# A minibinder for V-type ATP synthase subunit F

The target is V-type ATP synthase subunit F from the TACK group.

Target sequence: MNGVGRVVFVGNRYIGMLMEAIGAEAIPVFDVIDAEKQVRTLVSDDDVDVLVLTEDIYIELISRHIKFKKEGTNRPILVVLPNLEGSVGKRVEDLYNLVSQAVGVKLQLKG

Starting binder sequence: MSEEEKELLKELLKELPEEFAEVYAEVYEQNPDPKTIKRIKKYAEKLEEGEETEEIEEEIEEEEGRFLRAALRAIRFLVKIRKKLQKLLEEEE

Here is the predicted structure of the unmutated complex.
Amino acid sequence: MNGVGRVVFVGNRYIGMLMEAIGAEAIPVFDVIDAEKQVRTLVSDDDVDVLVLTEDIYIELISRHIKFKKEGTNRPILVVLPNLEGSVGKRVEDLYNLVSQAVGVKLQLKG
Amino acid sequence: MSEEEKELLKELLKELPEEFAEVYAEVYEQNPDPKTIKRIKKYAEKLEEGEETEEIEEEIEEEEGRFLRAALRAIRFLVKIRKKLQKLLEEEE
Repeated sequence: MNGVGRVVFVGNRYIGMLMEAIGAEAIPVFDVIDAEKQVRTLVSDDDVDVLVLTEDIYIELISRHIKFKKEGTNRPILVVLPNLEGSVGKRVEDLYNLVSQAVGVKLQLKG
Repeated sequence: MSEEEKELLKELLKELPEEFAEVYAEVYEQNPDPKTIKRIKKYAEKLEEGEETEEIEEEIEEEEGRFLRAALRAIRFLVKIRKKLQKLLEEEE
């Protein structure tokens, strides 16, 4: 499995842009049903070592009884990032712009 | 950078130790060996100091298996976030 071992983020597109700026794959989702589908697919994928979620997505999927490990394995490792409260869209956009300037990569925003 | 933006970055940076702890806990649950945790912490320290870690990652994968490789990747991801946030805050001060 040399060269395999994806780190994949599933969540809000603004936070996903930040994740891509630091080198993680991001799959933007707009609702919990799409998030559930993506997570089920990623958990079953032998190539995924780390699954990254935001806390809001994690809580929603827990309430839906989603399993975060492939049956019979101890993978992927789950990382749950805290939500940024308040005016999430504006604050996430501001953080994204700061990180993009720091890494020298211009990322496109969809708003 | 605004004071509001600084506070958001500080808040995220303040919460990252919990995310590291969750990875360590997950590793310990699967392999309750303090030496394994010590190796992962050492790996994290090397990443923070900018030392090369690719050979160590390969050795751990061969010796400890795919699960520990995933744990190292999670730690690497968290270190990258922390270092980027710290640099952003330092540049503003």

All structures and binding effects described here are computed, and none has been measured.

## Helix 1 and the contact face of helix 4

Computed against the starting design, Glu4Asp is flat for binding. Position 4, early in the binder's helix 1, makes no lasting contact with the target as either residue. The mutation keeps the negative charge and removes only a methylene group. The starting sequence remains the working design.

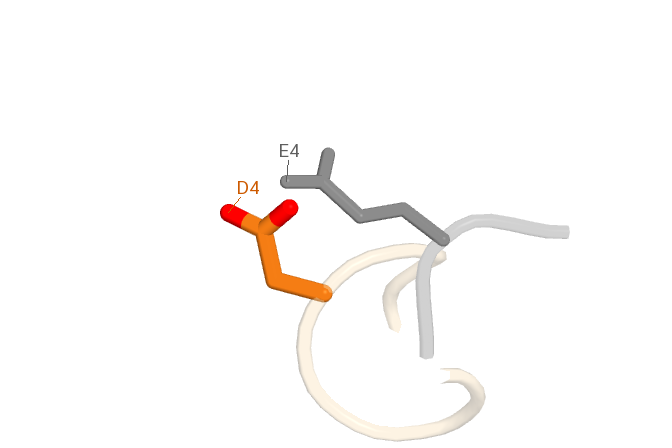
Glu4Asp, with no target residue close enough to draw; close-ups show the old side chain in gray, the new one in orange and target residues in blue. Dashes in these pictures mark polar contacts in a single prediction; only those that persist from model to model count as bonds in the text.

The complex bearing Ala71Leu is predicted to be far looser than that of the working design. Ala71, in helix 4, only grazes target Ile77, and the leucine mutant cannot be placed reliably on the target. A light contact need not mean spare room: the larger side chain may crowd the interface or the binder's own helices. Alanine stays.

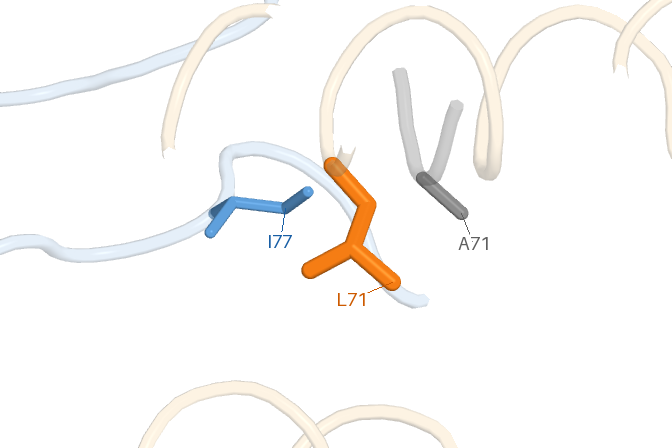
Ala71Leu beside target Ile77.

Leu9Gln is expected to weaken binding and is set aside. Neither residue at this helix 1 position touches the target consistently, so the contacts do not explain the loss. A polar amide may support the binder's fold less well than leucine does.

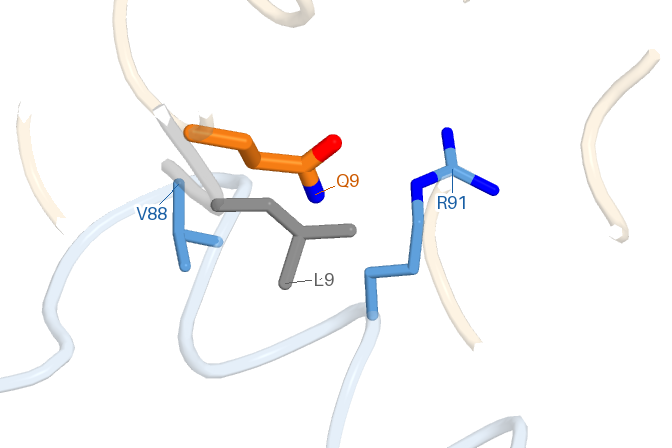
Leu9Gln with target Val88 and Arg91, the old binder overlaid on the new pose.

As far as predicted binding goes, Phe77Glu is severely detrimental. From helix 4, the binder's Phe77 rests against a nonpolar patch formed by target Val7, Met19, Ile22, Ala24 and Val52. With glutamate, no dependable binding arrangement emerges. The likely cause is the loss of the ring that covers this patch, compounded by the cost of taking a carboxylate out of water. Phenylalanine is retained.

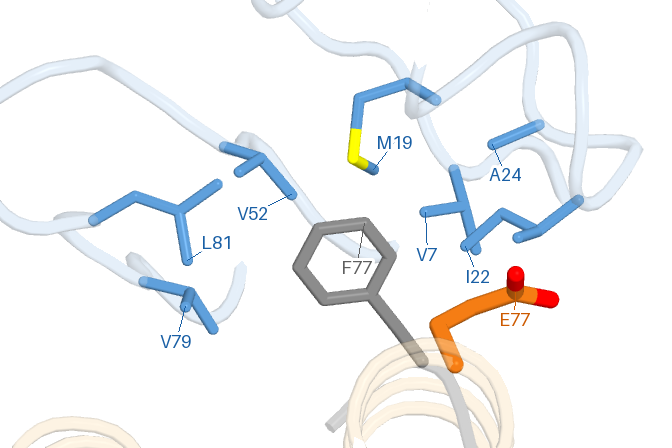
Phe77Glu among target Val7, Met19, Ile22, Ala24, Val52, Val79 and Leu81.

## Helix 1 beside Pro82 and Lys69

Compared with the working design, Glu15Lys is computed to be positive for binding. Both side chains lie against Pro82, in a target loop, so no new contact accounts for the gain. Lysine offers a longer hydrocarbon stem and the opposite charge, either of which may suit this site better. The mutant becomes the working design.

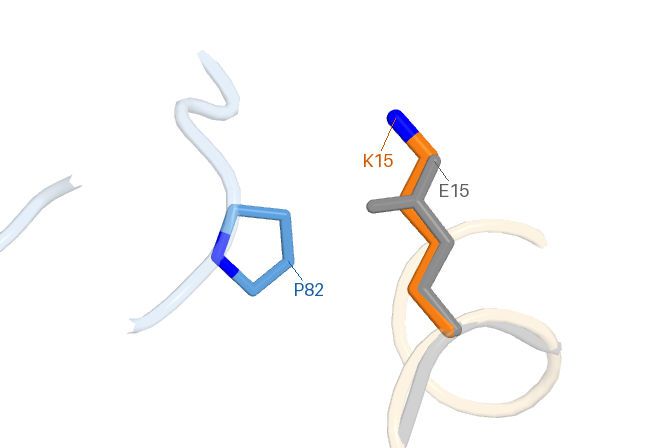
Glu15Lys beside target Pro82.

With Glu26Gln, the modelled complex is about as tight as before. Binder Glu26 forms a salt bridge with target Lys69, touches Ile77 and hydrogen-bonds to the backbone of target Leu78. Glutamine replaces the salt bridge with a hydrogen bond, keeps the other interactions and also leans on that leucine. Elsewhere, binder Leu88 reaches target Val99 and Ala102. These gains may offset the lost ion pair, or the charge may matter little. Glutamate stays.

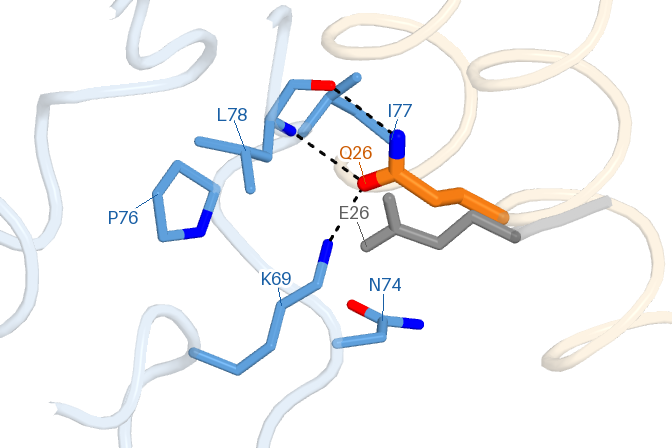
Glu26Gln with target Lys69, Asn74, Pro76, Ile77 and Leu78.

## Helix 4 near Val79 and Ile22, and the amino terminus

The binder mutation Leu78Gln is expected to reduce affinity. Leucine only brushes target Val79, whereas glutamine makes fuller contact in a shifted pose. Binder Phe77 also gains Val79 and Leu85 gains target Leu18, while Arg73 no longer lies against target Asp49. The added contacts bring no benefit, perhaps because a polar amide is a poor neighbour for valine. Leucine is kept.

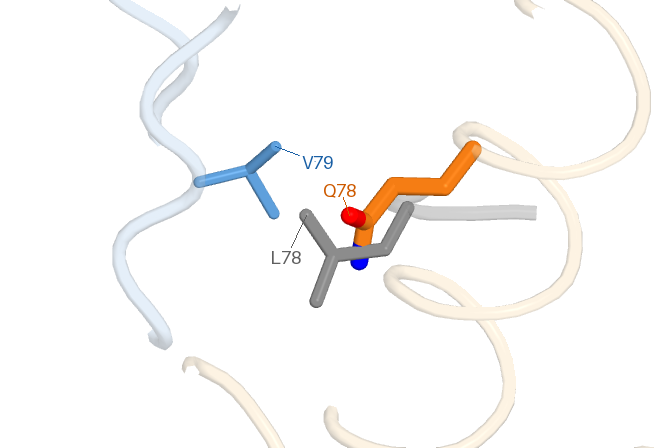
Leu78Gln beside target Val79, the old binder overlaid on the new pose.

For predicted binding, Met1Lys is detrimental. The methionine at the binder's amino terminus touches target Leu98, and lysine finds no steady partner. A small hydrophobic contact seems to be lost when the side chain ends in a charge that prefers water. The working design is unchanged.

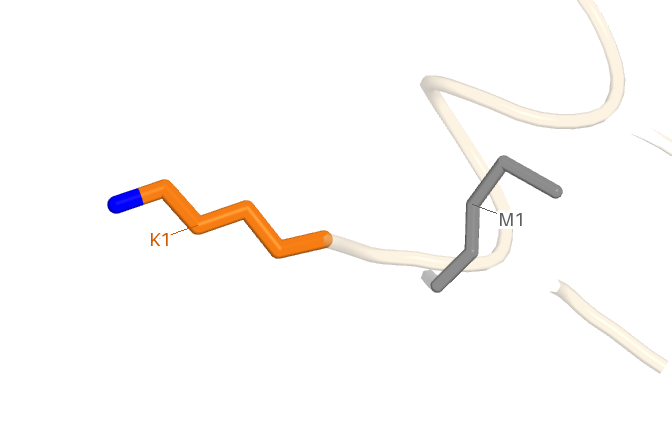
Met1Lys, the old binder overlaid on the new pose, with no target residue close enough to draw.

Set against the working design, Lys80His is negative for computed binding. Lys80, in helix 4, skims target Ile22. Histidine forms a hydrogen bond to the backbone of that residue, and the pose moves. The bond may not repay the cost of accommodating a rigid ring where a flexible chain had been. Lysine remains.

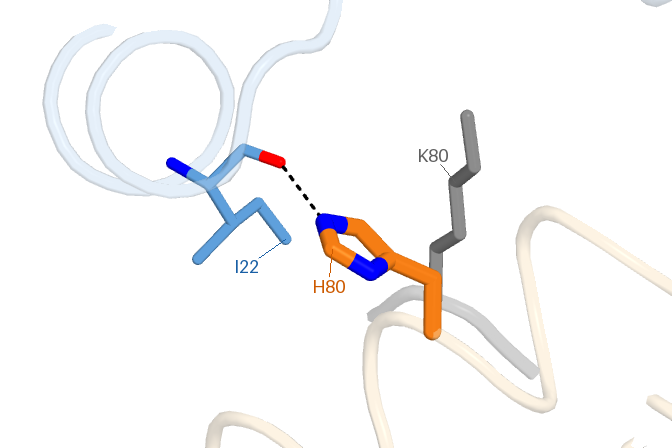
Lys80His beside target Ile22, the old binder overlaid on the new pose.

The complex carrying Phe77Pro is predicted to be much looser, and the mutant is discarded. No credible pose replaces the one in which phenylalanine covers target Val7, Met19, Ile22, Ala24 and Val52. Proline is nonpolar, but it has little reach and lacks the backbone NH that a helix needs. As with glutamate, losing the ring is a plausible cause, here with possible distortion of helix 4.

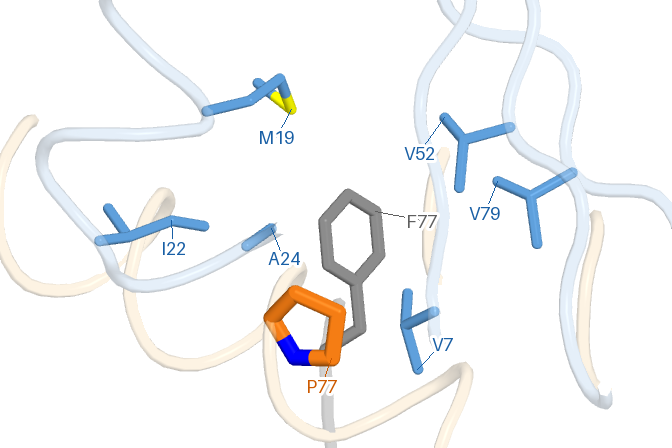
Phe77Pro overlaid on the earlier pose, with target Val7, Met19, Ile22, Ala24, Val52 and Val79.

## The Pro82 and Asn74 loops and the Val50 strand

Leu12Asp is expected to improve binding. In helix 1, leucine touches target Pro82, while aspartate touches both Pro82 and Leu84. The binder settles differently: its Leu8 meets target Glu85 and Gly86 and its Glu19 meets Val80, while its Glu26 and Ala74 lose contact with Ile77. Aspartate forms no salt bridge, so the benefit may come from this reseating of helix 1. The mutation joins Glu15Lys in the working design.

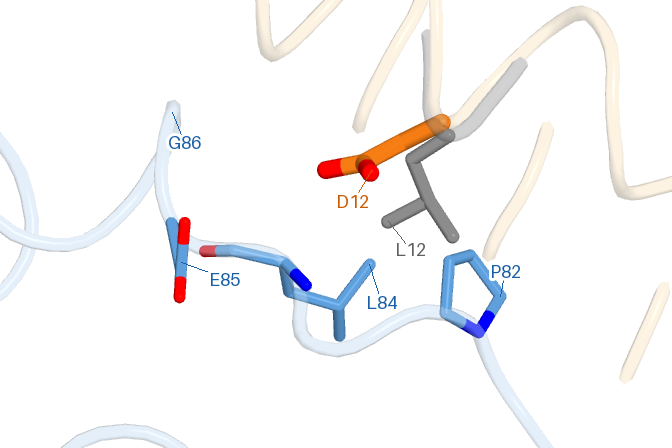
Leu12Asp with target Pro82, Leu84, Glu85 and Gly86, the old binder overlaid on the new pose.

Where modelled binding is concerned, Gln30Asn is unfavorable. Both amides at this helix 1 position touch and hydrogen-bond to target Asn74, and the mutant even restores contact between binder Glu26 and target Ile77. The contacts leave the loss unexplained, although asparagine is shorter and generally less suited to a helix. Glutamine is retained.

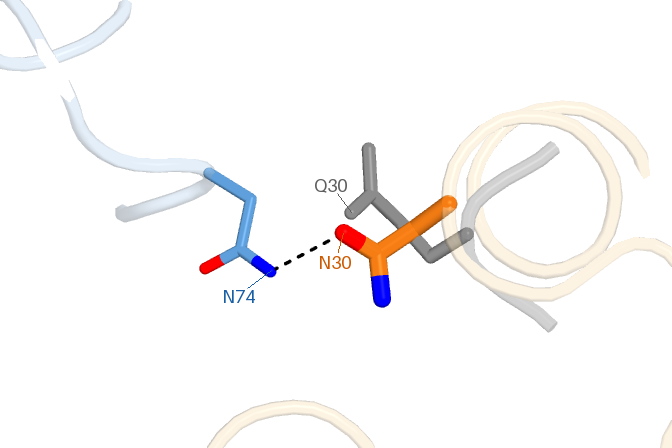
Gln30Asn beside target Asn74.

Relative to the working design, Ala74Gly is computed to be strongly negative for binding. The methyl group of binder Ala74 sits against Val50, on a target strand, and without it the binder has no well-defined placement. Glycine probably forfeits a snug fit and also makes helix 4 more flexible. Alanine is kept.

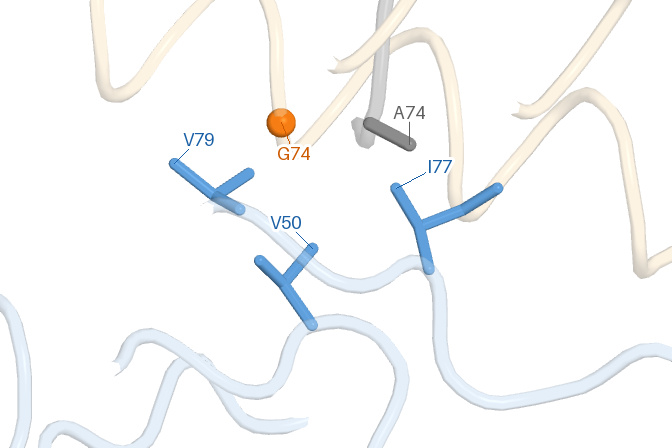
Ala74Gly with target Val50, Ile77 and Val79.

Tyr28Leu gives a complex predicted to be far looser, and it is not adopted. Neither side chain at this helix 1 position engages the target steadily, yet binder Asp12, several turns away, loses its contact with target Pro82. The effect appears indirect, and the tyrosine may help hold helix 1 in place within the binder.

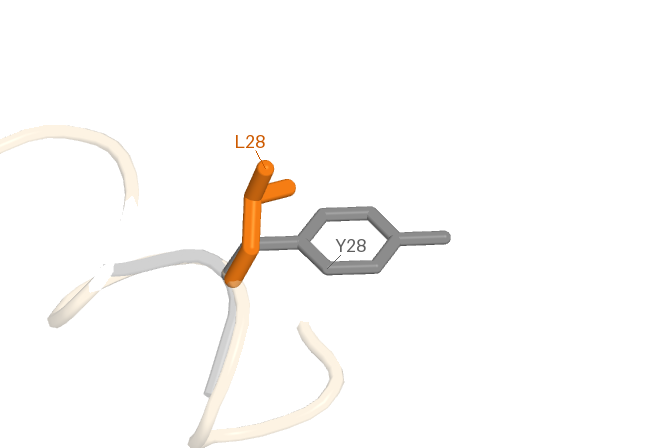
Tyr28Leu, with no target residue close enough to draw.

Asp12Asn is expected to weaken binding. Asparagine keeps the contact with target Pro82 but gives up Leu84, and as the pose shifts, binder Leu8 parts from target Glu85. Since both leucine and the similarly shaped asparagine fare worse than aspartate, the carboxylate itself may favor the better seating of helix 1. Aspartate stays.

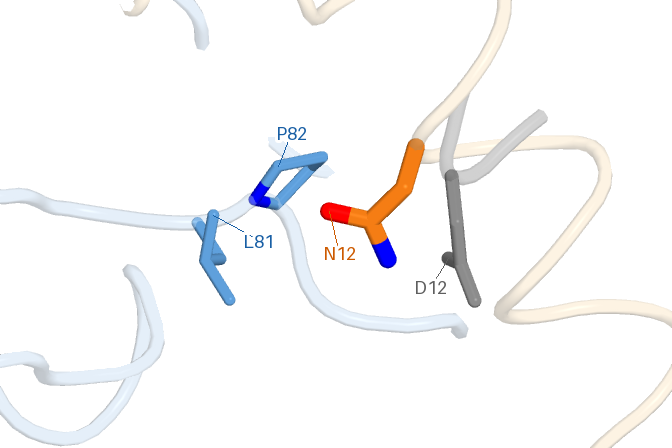
Asp12Asn with target Leu81 and Pro82, the old binder overlaid on the new pose.

## Helix 4 and the loop leading into it

In terms of predicted binding, Lys80Trp is highly detrimental. Lysine now rests on target Ile22, and tryptophan keeps that contact while reaching Val99. The pose changes, however: binder Leu8 leaves target Glu85 and Gly86, and Arg73 leaves Gly5. Together with the histidine mutant, this suggests that a ring here displaces the binder at a cost greater than any local gain. Lysine is retained.

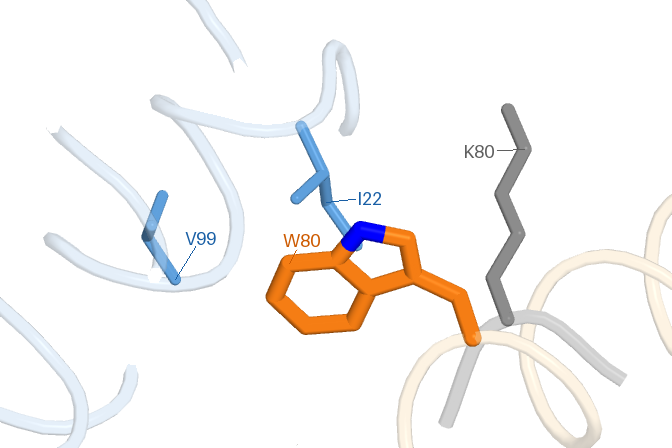
Lys80Trp with target Ile22 and Val99.

Computed against the working design, Glu63Asp is negative for binding. Neither acid, in the loop before helix 4, has a stable target partner, but binder Glu19 loses target Val80 and binder Leu78 loses Val79. The shorter side chain may alter the loop and the alignment of the helices, though the contacts offer no direct explanation. Glutamate remains.

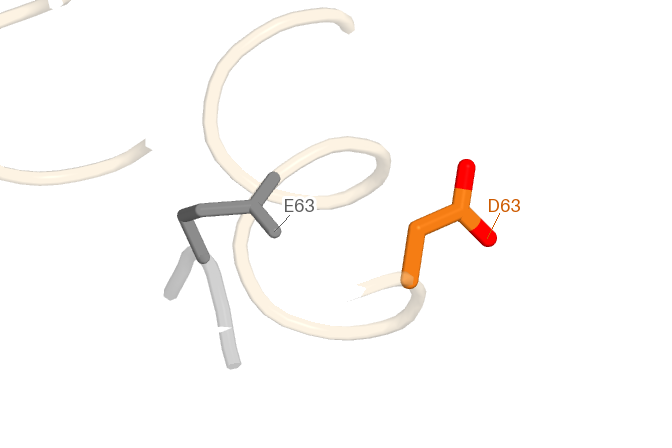
Glu63Asp, the old binder overlaid on the new pose, with no target residue close enough to draw.

The complex formed with Ala74Trp is predicted to be much looser, and the mutation is not carried forward. Alanine fits against target Val50, whereas the tryptophan mutant yields no trustworthy arrangement. The indole is probably too large for the space against the target's strands. With glycine also strongly disfavored, the site seems sized for a methyl group.

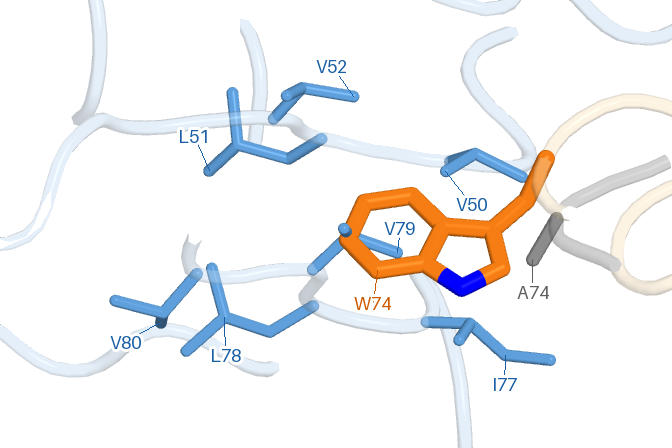
Ala74Trp overlaid on the earlier pose, with nearby target residues including Val50, Val52, Ile77 and Val79.

## The assembled interface

The best design overall is Leu12Asp/Glu15Lys. It is predicted to bind far better than the starting design, and its interface is modelled with confidence.

Final binder sequence: MSEEEKELLKEDLKKLPEEFAEVYAEVYEQNPDPKTIKRIKKYAEKLEEGEETEEIEEEIEEEEGRFLRAALRAIRFLVKIRKKLQKLLEEEE

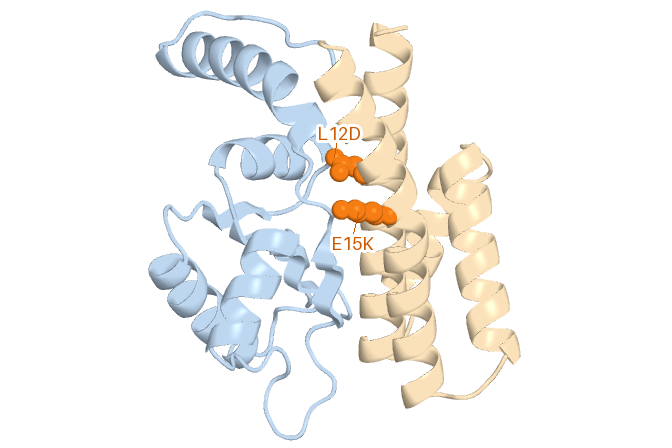
The whole final complex, with the target in pale blue, the binder in pale orange and the side chains that differ from the start as orange spheres.

## What the target wants from a binder

The predictions favor a hydrophobic centre on helix 4. Binder Phe77 spans target Val7, Met19, Ile22, Ala24, Val52, Val79 and Leu81, supported by Ile81 against Met19 and Ile22 and by Leu78 against Val79. Small alanines suit positions 71 and 74, and a flexible lysine suits position 80. At the rim, binder Arg66 and Arg73 form salt bridges with target Asp49, although neither was varied.

Along helix 1, the predictions favor aspartate at position 12, beside target Pro82 and Leu84, and lysine at position 15, which in the final model forms a salt bridge with target Glu55. Position 26 accepts glutamate or glutamine opposite target Lys69, while position 30 prefers glutamine to asparagine opposite Asn74.

The models argue against glutamate or proline at binder position 77, extra bulk at 71 or 74, glycine at 74, glutamine at 78 and rings at 80. They also favor keeping Met1, along with Leu9, Tyr28 and Glu63, which appear to matter without steadily touching the target.